Shaping a helical minibinder against a bacterial Nif11 domain-containing protein

Target: MFMSKASVIDFFRACHSDTKLLEKFEQKNLPEVIFHAKSLGYSFNGEELAEVIGGMETQIITERMGEAIGANSSLWRKMWGKSRLHYVVEELFQAFSEAELKQFLN

Starting binder: MDYEKIAIKLMKKYFKEILKYLKKIKKNKDDDDDEEIEDYYEEIRFYIYLMLKVLRFFIKKEQ

The predicted pose of the binder on its target:
């Protein structure tokens, strides 16, 4: 099984296109997400996961929300009170086209 | 754009998560459930990686 940041993106794409899959993973802690995603063929570690998530989050905040983050932090409030995976898939991953997602593989 | 302000907000967010898991470890360190404590360390490591990503991103922007 090849581990990669591409596998992270493939996993988020699968969760975005399959609501039942997302719901299944939303209740899992970090080691459980990594373990069960690998069982489905999505092999990645915590560092690769953090690299992709961090890339998406910083890009959205700096390039799409900018100064609004200081005045109206709705993105931060959306992360509060729901699962981390739901936020990542529905608020971060969804915001990028397939061409844009390639920037996070470096 | 105020990248320093944005970086500080992101770092505060991730650091709050680290503190949450450190408190859980402290509360449960006399507990016999070593597997749960190891899961908390994995969460802390994950947020440390996020903080490093934020720092690298904003160092690049300063160039």
């Amino acid at each position: 099984m090849f581990m990669s940041k591409a596998s992270v993106i493939d996993f988020f794409r699968a969760c975005h296109s399959d609501t039942k899959l997302l719901e299944k993973f939303e209740q899992k802690n970090l080691p459980e997400v990594i373990f069960h995603a690998k069982s489905l063929g999505y092999s990645f570690n915590g560092e690769e996961l953090a690299e992709v998530i961090g890339g998406m989050e910083t890009q959205i905040i700096t390039e799409r929300m900018g100064e609004a983050i200081g005045a109206n932090s709705s993105l931060w409030r959306k992360m509060w009170g729901k699962s981390r995976l739901h936020y990542v898939v529905e608020e971060l991953f969804q915001a990028f086209s397939e061409a844009e997602l390639k920037q996070f593989l470096n | 754009m105020d990248y320093e302000k944005i970086a500080i907000k992101l770092m505060k967010k991730y650091f709050k998560e680290i503190l949450k898991y450190l408190k859980k470890i402290k509360k449960n360190k006399d507990d016999d459930d070593d597997e749960e404590i190891e899961d908390y360390y994995e969460e802390i490591r994950f947020y440390i990686y996020l903080m490093l990503k934020v720092l690298r991103f904003f160092i690049k922007k300063e160039q």

The site is mostly helical. It centres on the target's Gly46 to Glu63, with Asn29, Leu30, Pro31, Trp76 and Arg84 around it, and the binder meets it with two helices. All structures and binding effects here are computed predictions, not measurements. Mutations are always in the binder, and each candidate is compared with the baseline, the best design so far.

1. Methionine 1 to asparagine, isoleucine 6 to histidine and phenylalanine 58 to isoleucine replace three residues touching the target's Thr62. Predicted binding is much weaker. The binder shifts, positions 1 and 58 disengage, and His6 keeps only the target's Ile61. Losing so much hydrophobic cover at once is the likely cost.

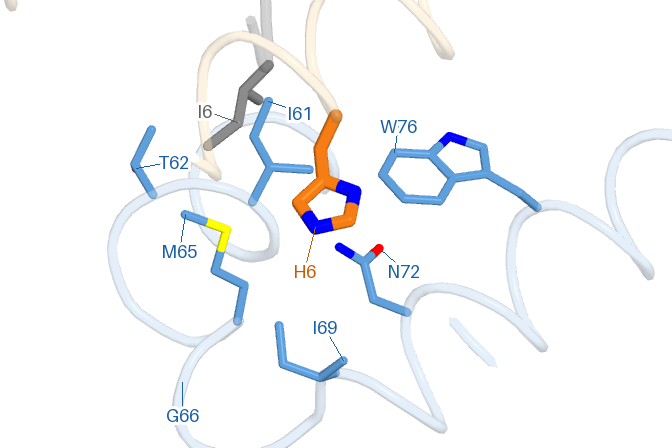
Isoleucine 6 to histidine near the target's Ile61, Thr62 and Ile69, with the old side chain gray, the new one orange and target residues blue. These views use one predicted model apiece and draw its polar contacts as dashes; the discussion ignores those that don't recur across predictions.

2. This candidate combines tyrosine 14 to threonine, aspartate 39 to tyrosine, leucine 50 to phenylalanine and valine 54 to phenylalanine. The originals respectively hydrogen-bond to the target's Glu57 and Asn29, rest on Ala50 and Ile53, and graze Thr58. Predicted binding is far weaker, with no reliable placement. Lost hydrogen bonds and crowding could both contribute.

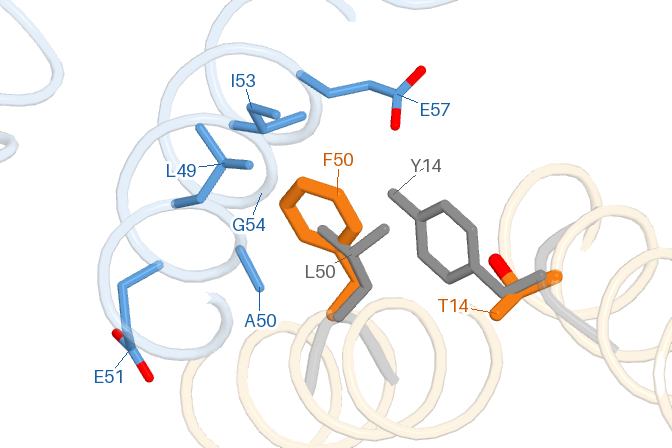
Leucine 50 to phenylalanine and tyrosine 14 to threonine, overlaid on the baseline pose by the target's Ile53 and Glu57.

3. The mutations are aspartate 39 to asparagine, tyrosine 49 to histidine, valine 54 to leucine and phenylalanine 57 to tyrosine. The old residues meet the target's Asn29, Gly46, Glu47, Thr58 and Thr62. Conservative as these swaps look, predicted binding is much weaker. The pose is too uncertain to identify a cause.

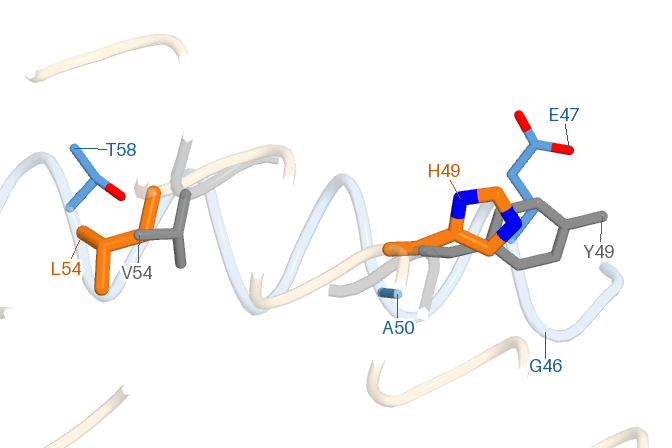
Tyrosine 49 to histidine and valine 54 to leucine by the target's Glu47 and Thr58.

4. Lysine 9 to glutamate, tyrosine 14 to phenylalanine, glutamate 43 to proline and phenylalanine 57 to methionine alter contacts with the target's Trp76, Glu57, Arg84 and Thr58, respectively. Predicted binding comes out far weaker, without a dependable pose. Proline probably disturbs the helix and cannot form Glu43's salt bridge, while phenylalanine lacks Tyr14's hydroxyl.

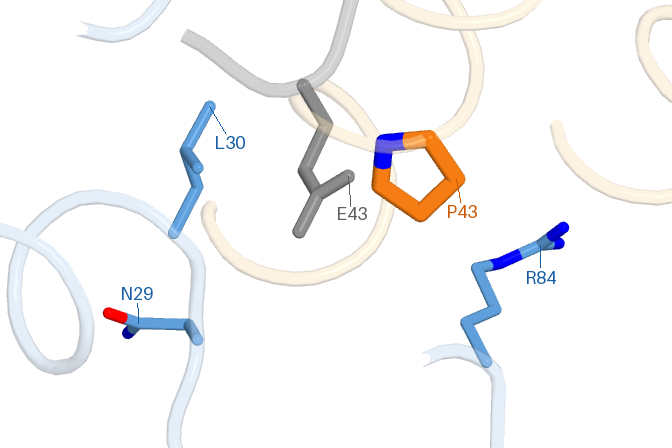
Glutamate 43 to proline beside the target's Leu30 and Arg84.

5. Here we have lysine 5 to leucine, leucine 10 to phenylalanine, tyrosine 14 to lysine and leucine 50 to methionine. Lys5 has no lasting contact, Leu10 and Tyr14 share the target's Glu57, and Leu50 touches Ala50 and Ile53. Predicted binding is much weaker. Phe10 and Met50 keep their positions' partners, and Lys14 forms a salt bridge with Glu57 while the binder's Lys13 loses its own. The new charge may merely displace an existing pairing.

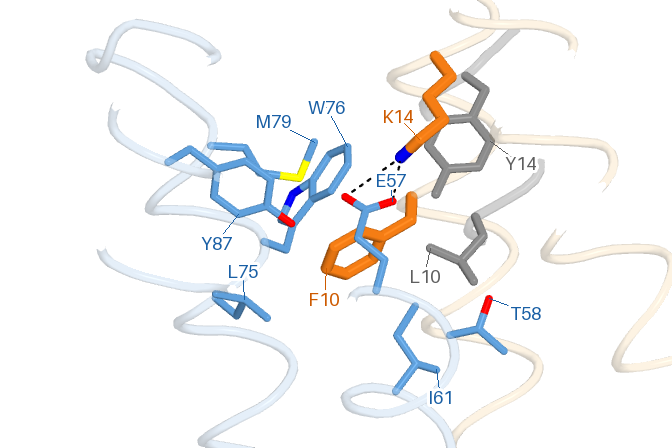
Leucine 10 to phenylalanine and tyrosine 14 to lysine near the target's Glu57, Ile61 and Trp76.

6. Lysine 5 to threonine, away from the interface, accompanies glutamate 42 to glutamine, tyrosine 49 to arginine and phenylalanine 58 to leucine, which face the target's Pro31, Glu47 and Thr62. Predicted binding is weaker. Arg49 touches Glu47 without forming a salt bridge, Leu58 disengages, and the binder's Lys13 loses its bridge, which may explain the decline.

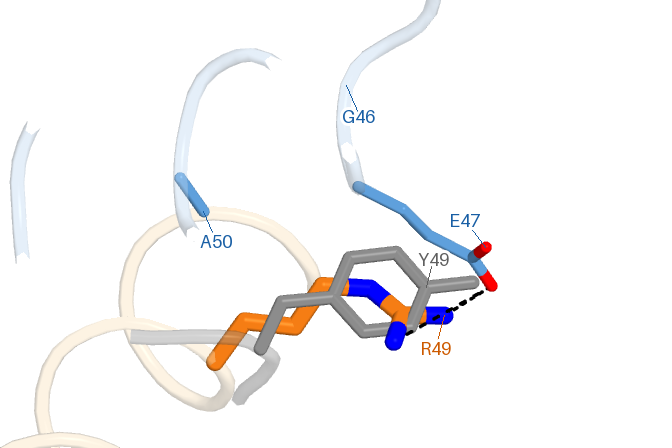
Tyrosine 49 to arginine by the target's Gly46, Glu47 and Ala50.

7. Next come methionine 1 to asparagine, lysine 9 to tyrosine, leucine 50 to methionine and lysine 53 to threonine. The first three originals touch the target's Thr62, Trp76 and Ile53, and Lys53 forms a salt bridge with Glu51. Predicted binding is stronger, and this becomes the baseline. Asn1 lets go and Tyr9 only grazes Trp76, but Met50 adds the target's Gly54, while Thr53 lies against Glu51 and Gly54. A closer fit over that exposed backbone may outweigh the lost bridge, though no single mutation can be credited.

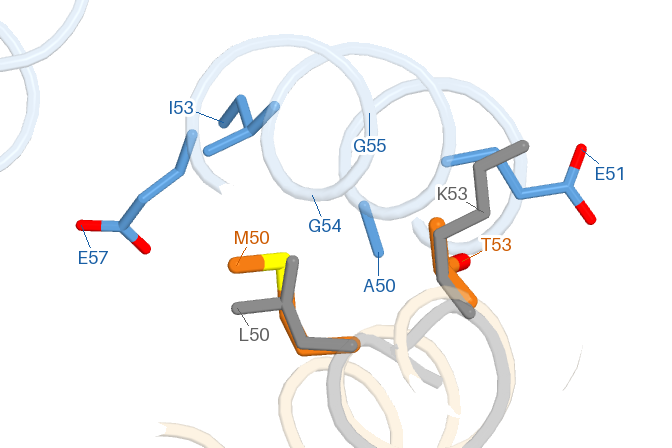
Leucine 50 to methionine and lysine 53 to threonine over the target's Ala50, Glu51 and Gly54.

8. Aspartate 2 to asparagine and glutamate 4 to arginine change noncontacting residues, while glutamate 42 to methionine and phenylalanine 58 to isoleucine change ones touching the target's Pro31 and Thr58/Thr62. Predicted binding is about the same, so the baseline stays. Met42 adds the target's Leu30 and Ile58 disengages, possibly cancelling out.

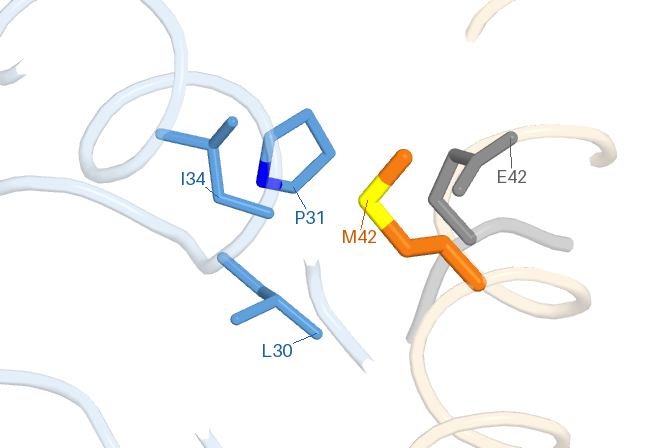
Glutamate 42 to methionine beside the target's Leu30 and Pro31.

9. Tyrosine 49 to threonine, valine 54 to alanine and phenylalanine 58 to isoleucine shrink residues facing the target's Glu47, Thr58 and Thr62. The result is stronger predicted binding, and all three carry forward. Thr49 adds the target's Ala50, the binder's Phe57 trades Thr62 for Gly55 and Phe104, and its Lys61 gains a hydrogen bond to Gln59. Smaller side chains plausibly let the helix settle better. Since Ile58 brings no gain in earlier combinations, positions 49 and 54 are the likelier contributors.

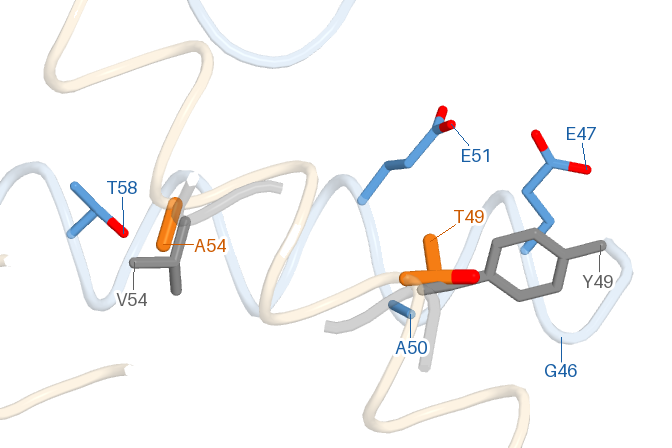
Tyrosine 49 to threonine and valine 54 to alanine near the target's Glu47, Ala50 and Thr58.

10. This candidate has tyrosine 3 to phenylalanine, leucine 10 to glutamate, phenylalanine 46 to tyrosine and arginine 56 to phenylalanine. Tyr3 touches the target's Thr62, Leu10 its Thr58 and Ile61, and Arg56 grazes Glu51. Phe46 sits among the target's Leu30, Leu49, Ala50, Ile53 and Arg84. Predicted binding is far weaker and the placement unreliable. Polar groups probably suit neither the 10 nor the 46 environment.

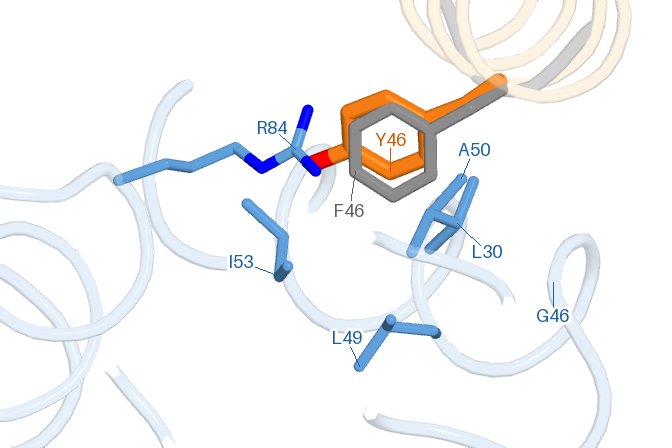
Phenylalanine 46 to tyrosine, overlaid on the baseline pose among the target's Leu30, Leu49 and Ile53.

11. Asparagine 1 to proline and asparagine 28 to alanine, both noncontacting, join threonine 53 to valine and phenylalanine 57 to isoleucine, which cover the target's Glu51, Gly54, Gly55, Thr58 and Phe104. Predicted binding is essentially unchanged, and the baseline holds. Val53 keeps the same partners and Ile57 loses only Phe104, suggesting that neither the hydroxyl nor the ring is essential.

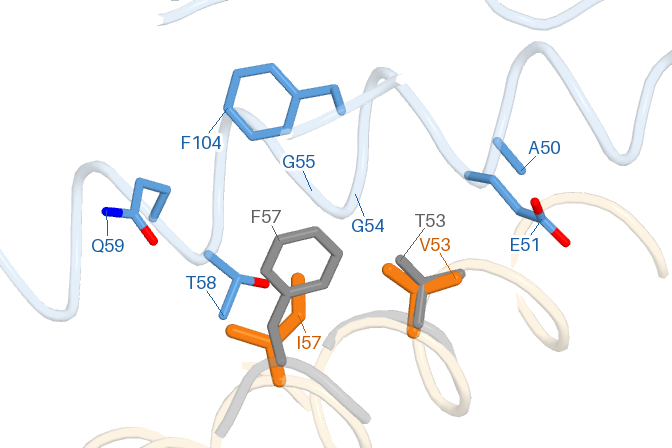
Phenylalanine 57 to isoleucine and threonine 53 to valine by the target's Gly54, Gly55 and Phe104.

12. Tyrosine 14 to arginine, methionine 50 to phenylalanine and arginine 56 to asparagine affect the hydrogen bond to the target's Glu57, the packing on Ala50, Ile53 and Gly54, and a glancing contact with Glu51. Much weaker predicted binding follows, with no trustworthy pose. As in candidate 2, Tyr14 is gone, and a rigid ring at 50 may fit poorly.

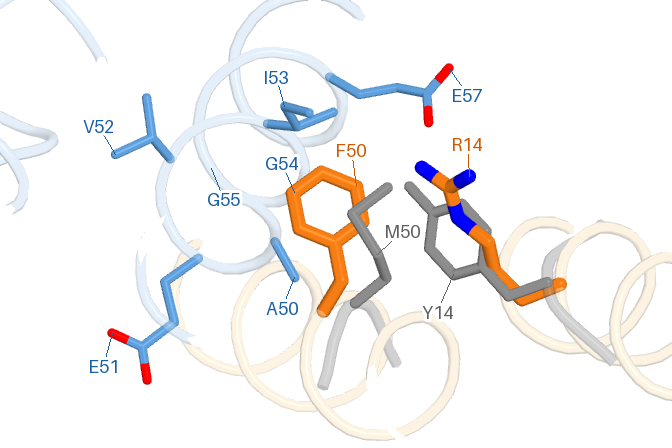
Methionine 50 to phenylalanine and tyrosine 14 to arginine, overlaid on the baseline pose by the target's Gly54 and Glu57.

13. Leucine 10 to glutamate, alanine 54 to lysine, arginine 56 to asparagine and isoleucine 58 to glycine change three residues around the target's Thr58 and one near Glu51. Predicted binding is far weaker, and the complex is uncertain. Burying charges and putting glycine in a helix are both plausible penalties.

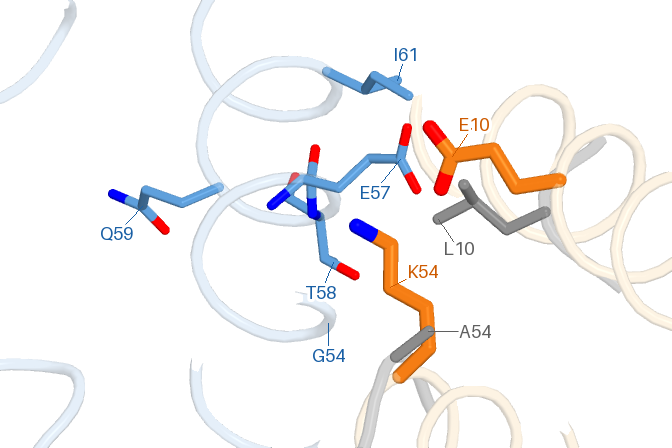
Leucine 10 to glutamate and alanine 54 to lysine, overlaid on the baseline pose near the target's Thr58 and Ile61.

14. The mutations are isoleucine 6 to histidine, tyrosine 14 to tryptophan, glutamate 43 to tryptophan and lysine 61 to arginine. The originals engage the target's Ile61, Glu57, Arg84 and Gln59/Glu63, respectively. Predicted binding is much weaker. His6 gains contacts, including a hydrogen bond to Ile61's backbone, but the Arg84 salt bridge and hydrogen bonds to the target's Glu57, Gln59 and Asn29 disappear. Extra packing apparently cannot replace them.

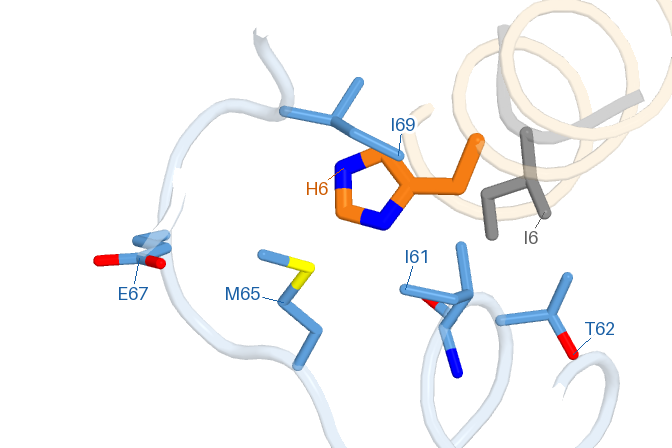
Isoleucine 6 to histidine by the target's Ile61, Met65 and Ile69.

15. Leucine 10 to glutamine, phenylalanine 46 to leucine and lysine 61 to tryptophan replace residues on the target's Ile61, in its Leu30/Ile53 pocket and paired with its Glu63. Predicted binding ends up far weaker, with the placement unresolved. Leucine may underfill the pocket, while the other mutations sacrifice a nonpolar side chain and a charge.

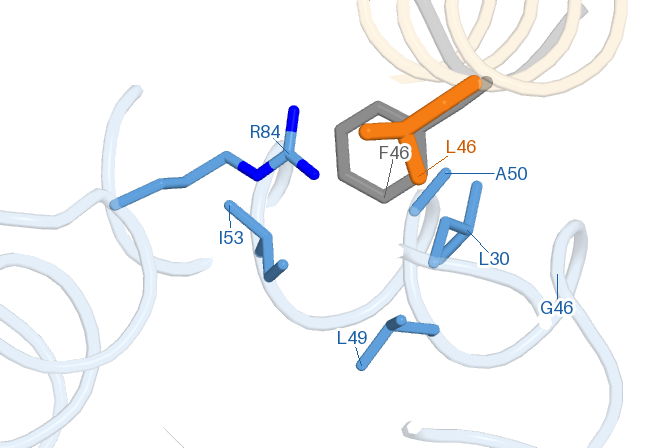
Phenylalanine 46 to leucine among the target's Leu30, Ile53 and Arg84.

16. Isoleucine 6 to leucine, aspartate 39 to asparagine and alanine 54 to phenylalanine alter residues facing the target's Ile61/Thr62, Asn29 and Thr58. Predicted binding is much weaker. Leu6 trades Thr62 for Ile69, and Asn39 makes no hydrogen bond to Asn29. Phe54 presses on Thr58 while the binder's Leu10, Thr53 and Phe57 each lose a contact, suggesting that the ring acts as a wedge.

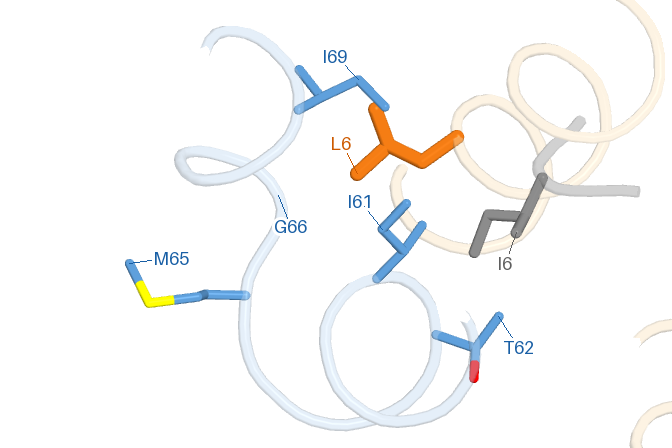
Isoleucine 6 to leucine near the target's Ile61, Thr62 and Ile69.

The best design is candidate 9, which includes the mutations of candidate 7. Its modelled interface is confident, and its predicted binding is much stronger than the starting binder's.

Final binder: NDYEKIAIYLMKKYFKEILKYLKKIKKNKDDDDDEEIEDYYEEIRFYITMMLTALRFIIKKEQ

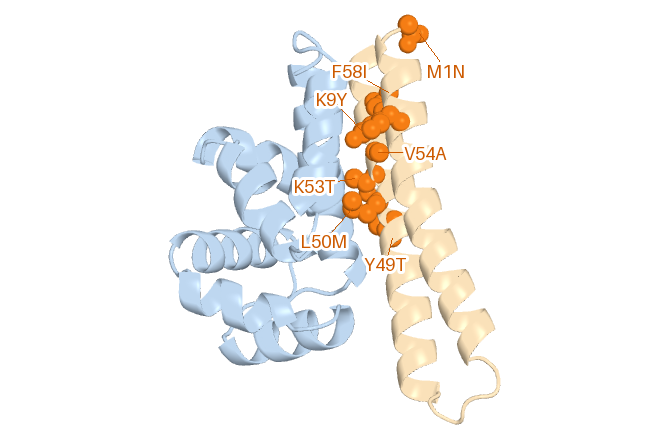
The final complex, with the target pale blue, the binder pale orange and side chains that differ from the start as orange spheres.

So what does this target want? Mutations always come in groups, so these preferences are inferred. The predictions favor a hydrophobic centre: Phe46 in the target's Leu30/Leu49/Ile53 pocket, Ile6 and Leu10 on its Ile61, and flexible Met50 over its Ala50 and Gly54. They favor compact residues along the central target helix, with threonine at 49, threonine or valine at 53 and alanine at 54, followed by phenylalanine or isoleucine at 57.

Around that centre, they favor keeping the binder's polar anchors: Lys13 and Tyr14 to the target's Glu57, Asp39 to Asn29, Glu43 and Tyr47 to Arg84, and Lys61 to Gln59 and Glu63. They argue against polar residues at 10, anything larger than valine at 54, a ring at 50, replacing Tyr14 or Phe46, and proline or glycine in the contacting helices.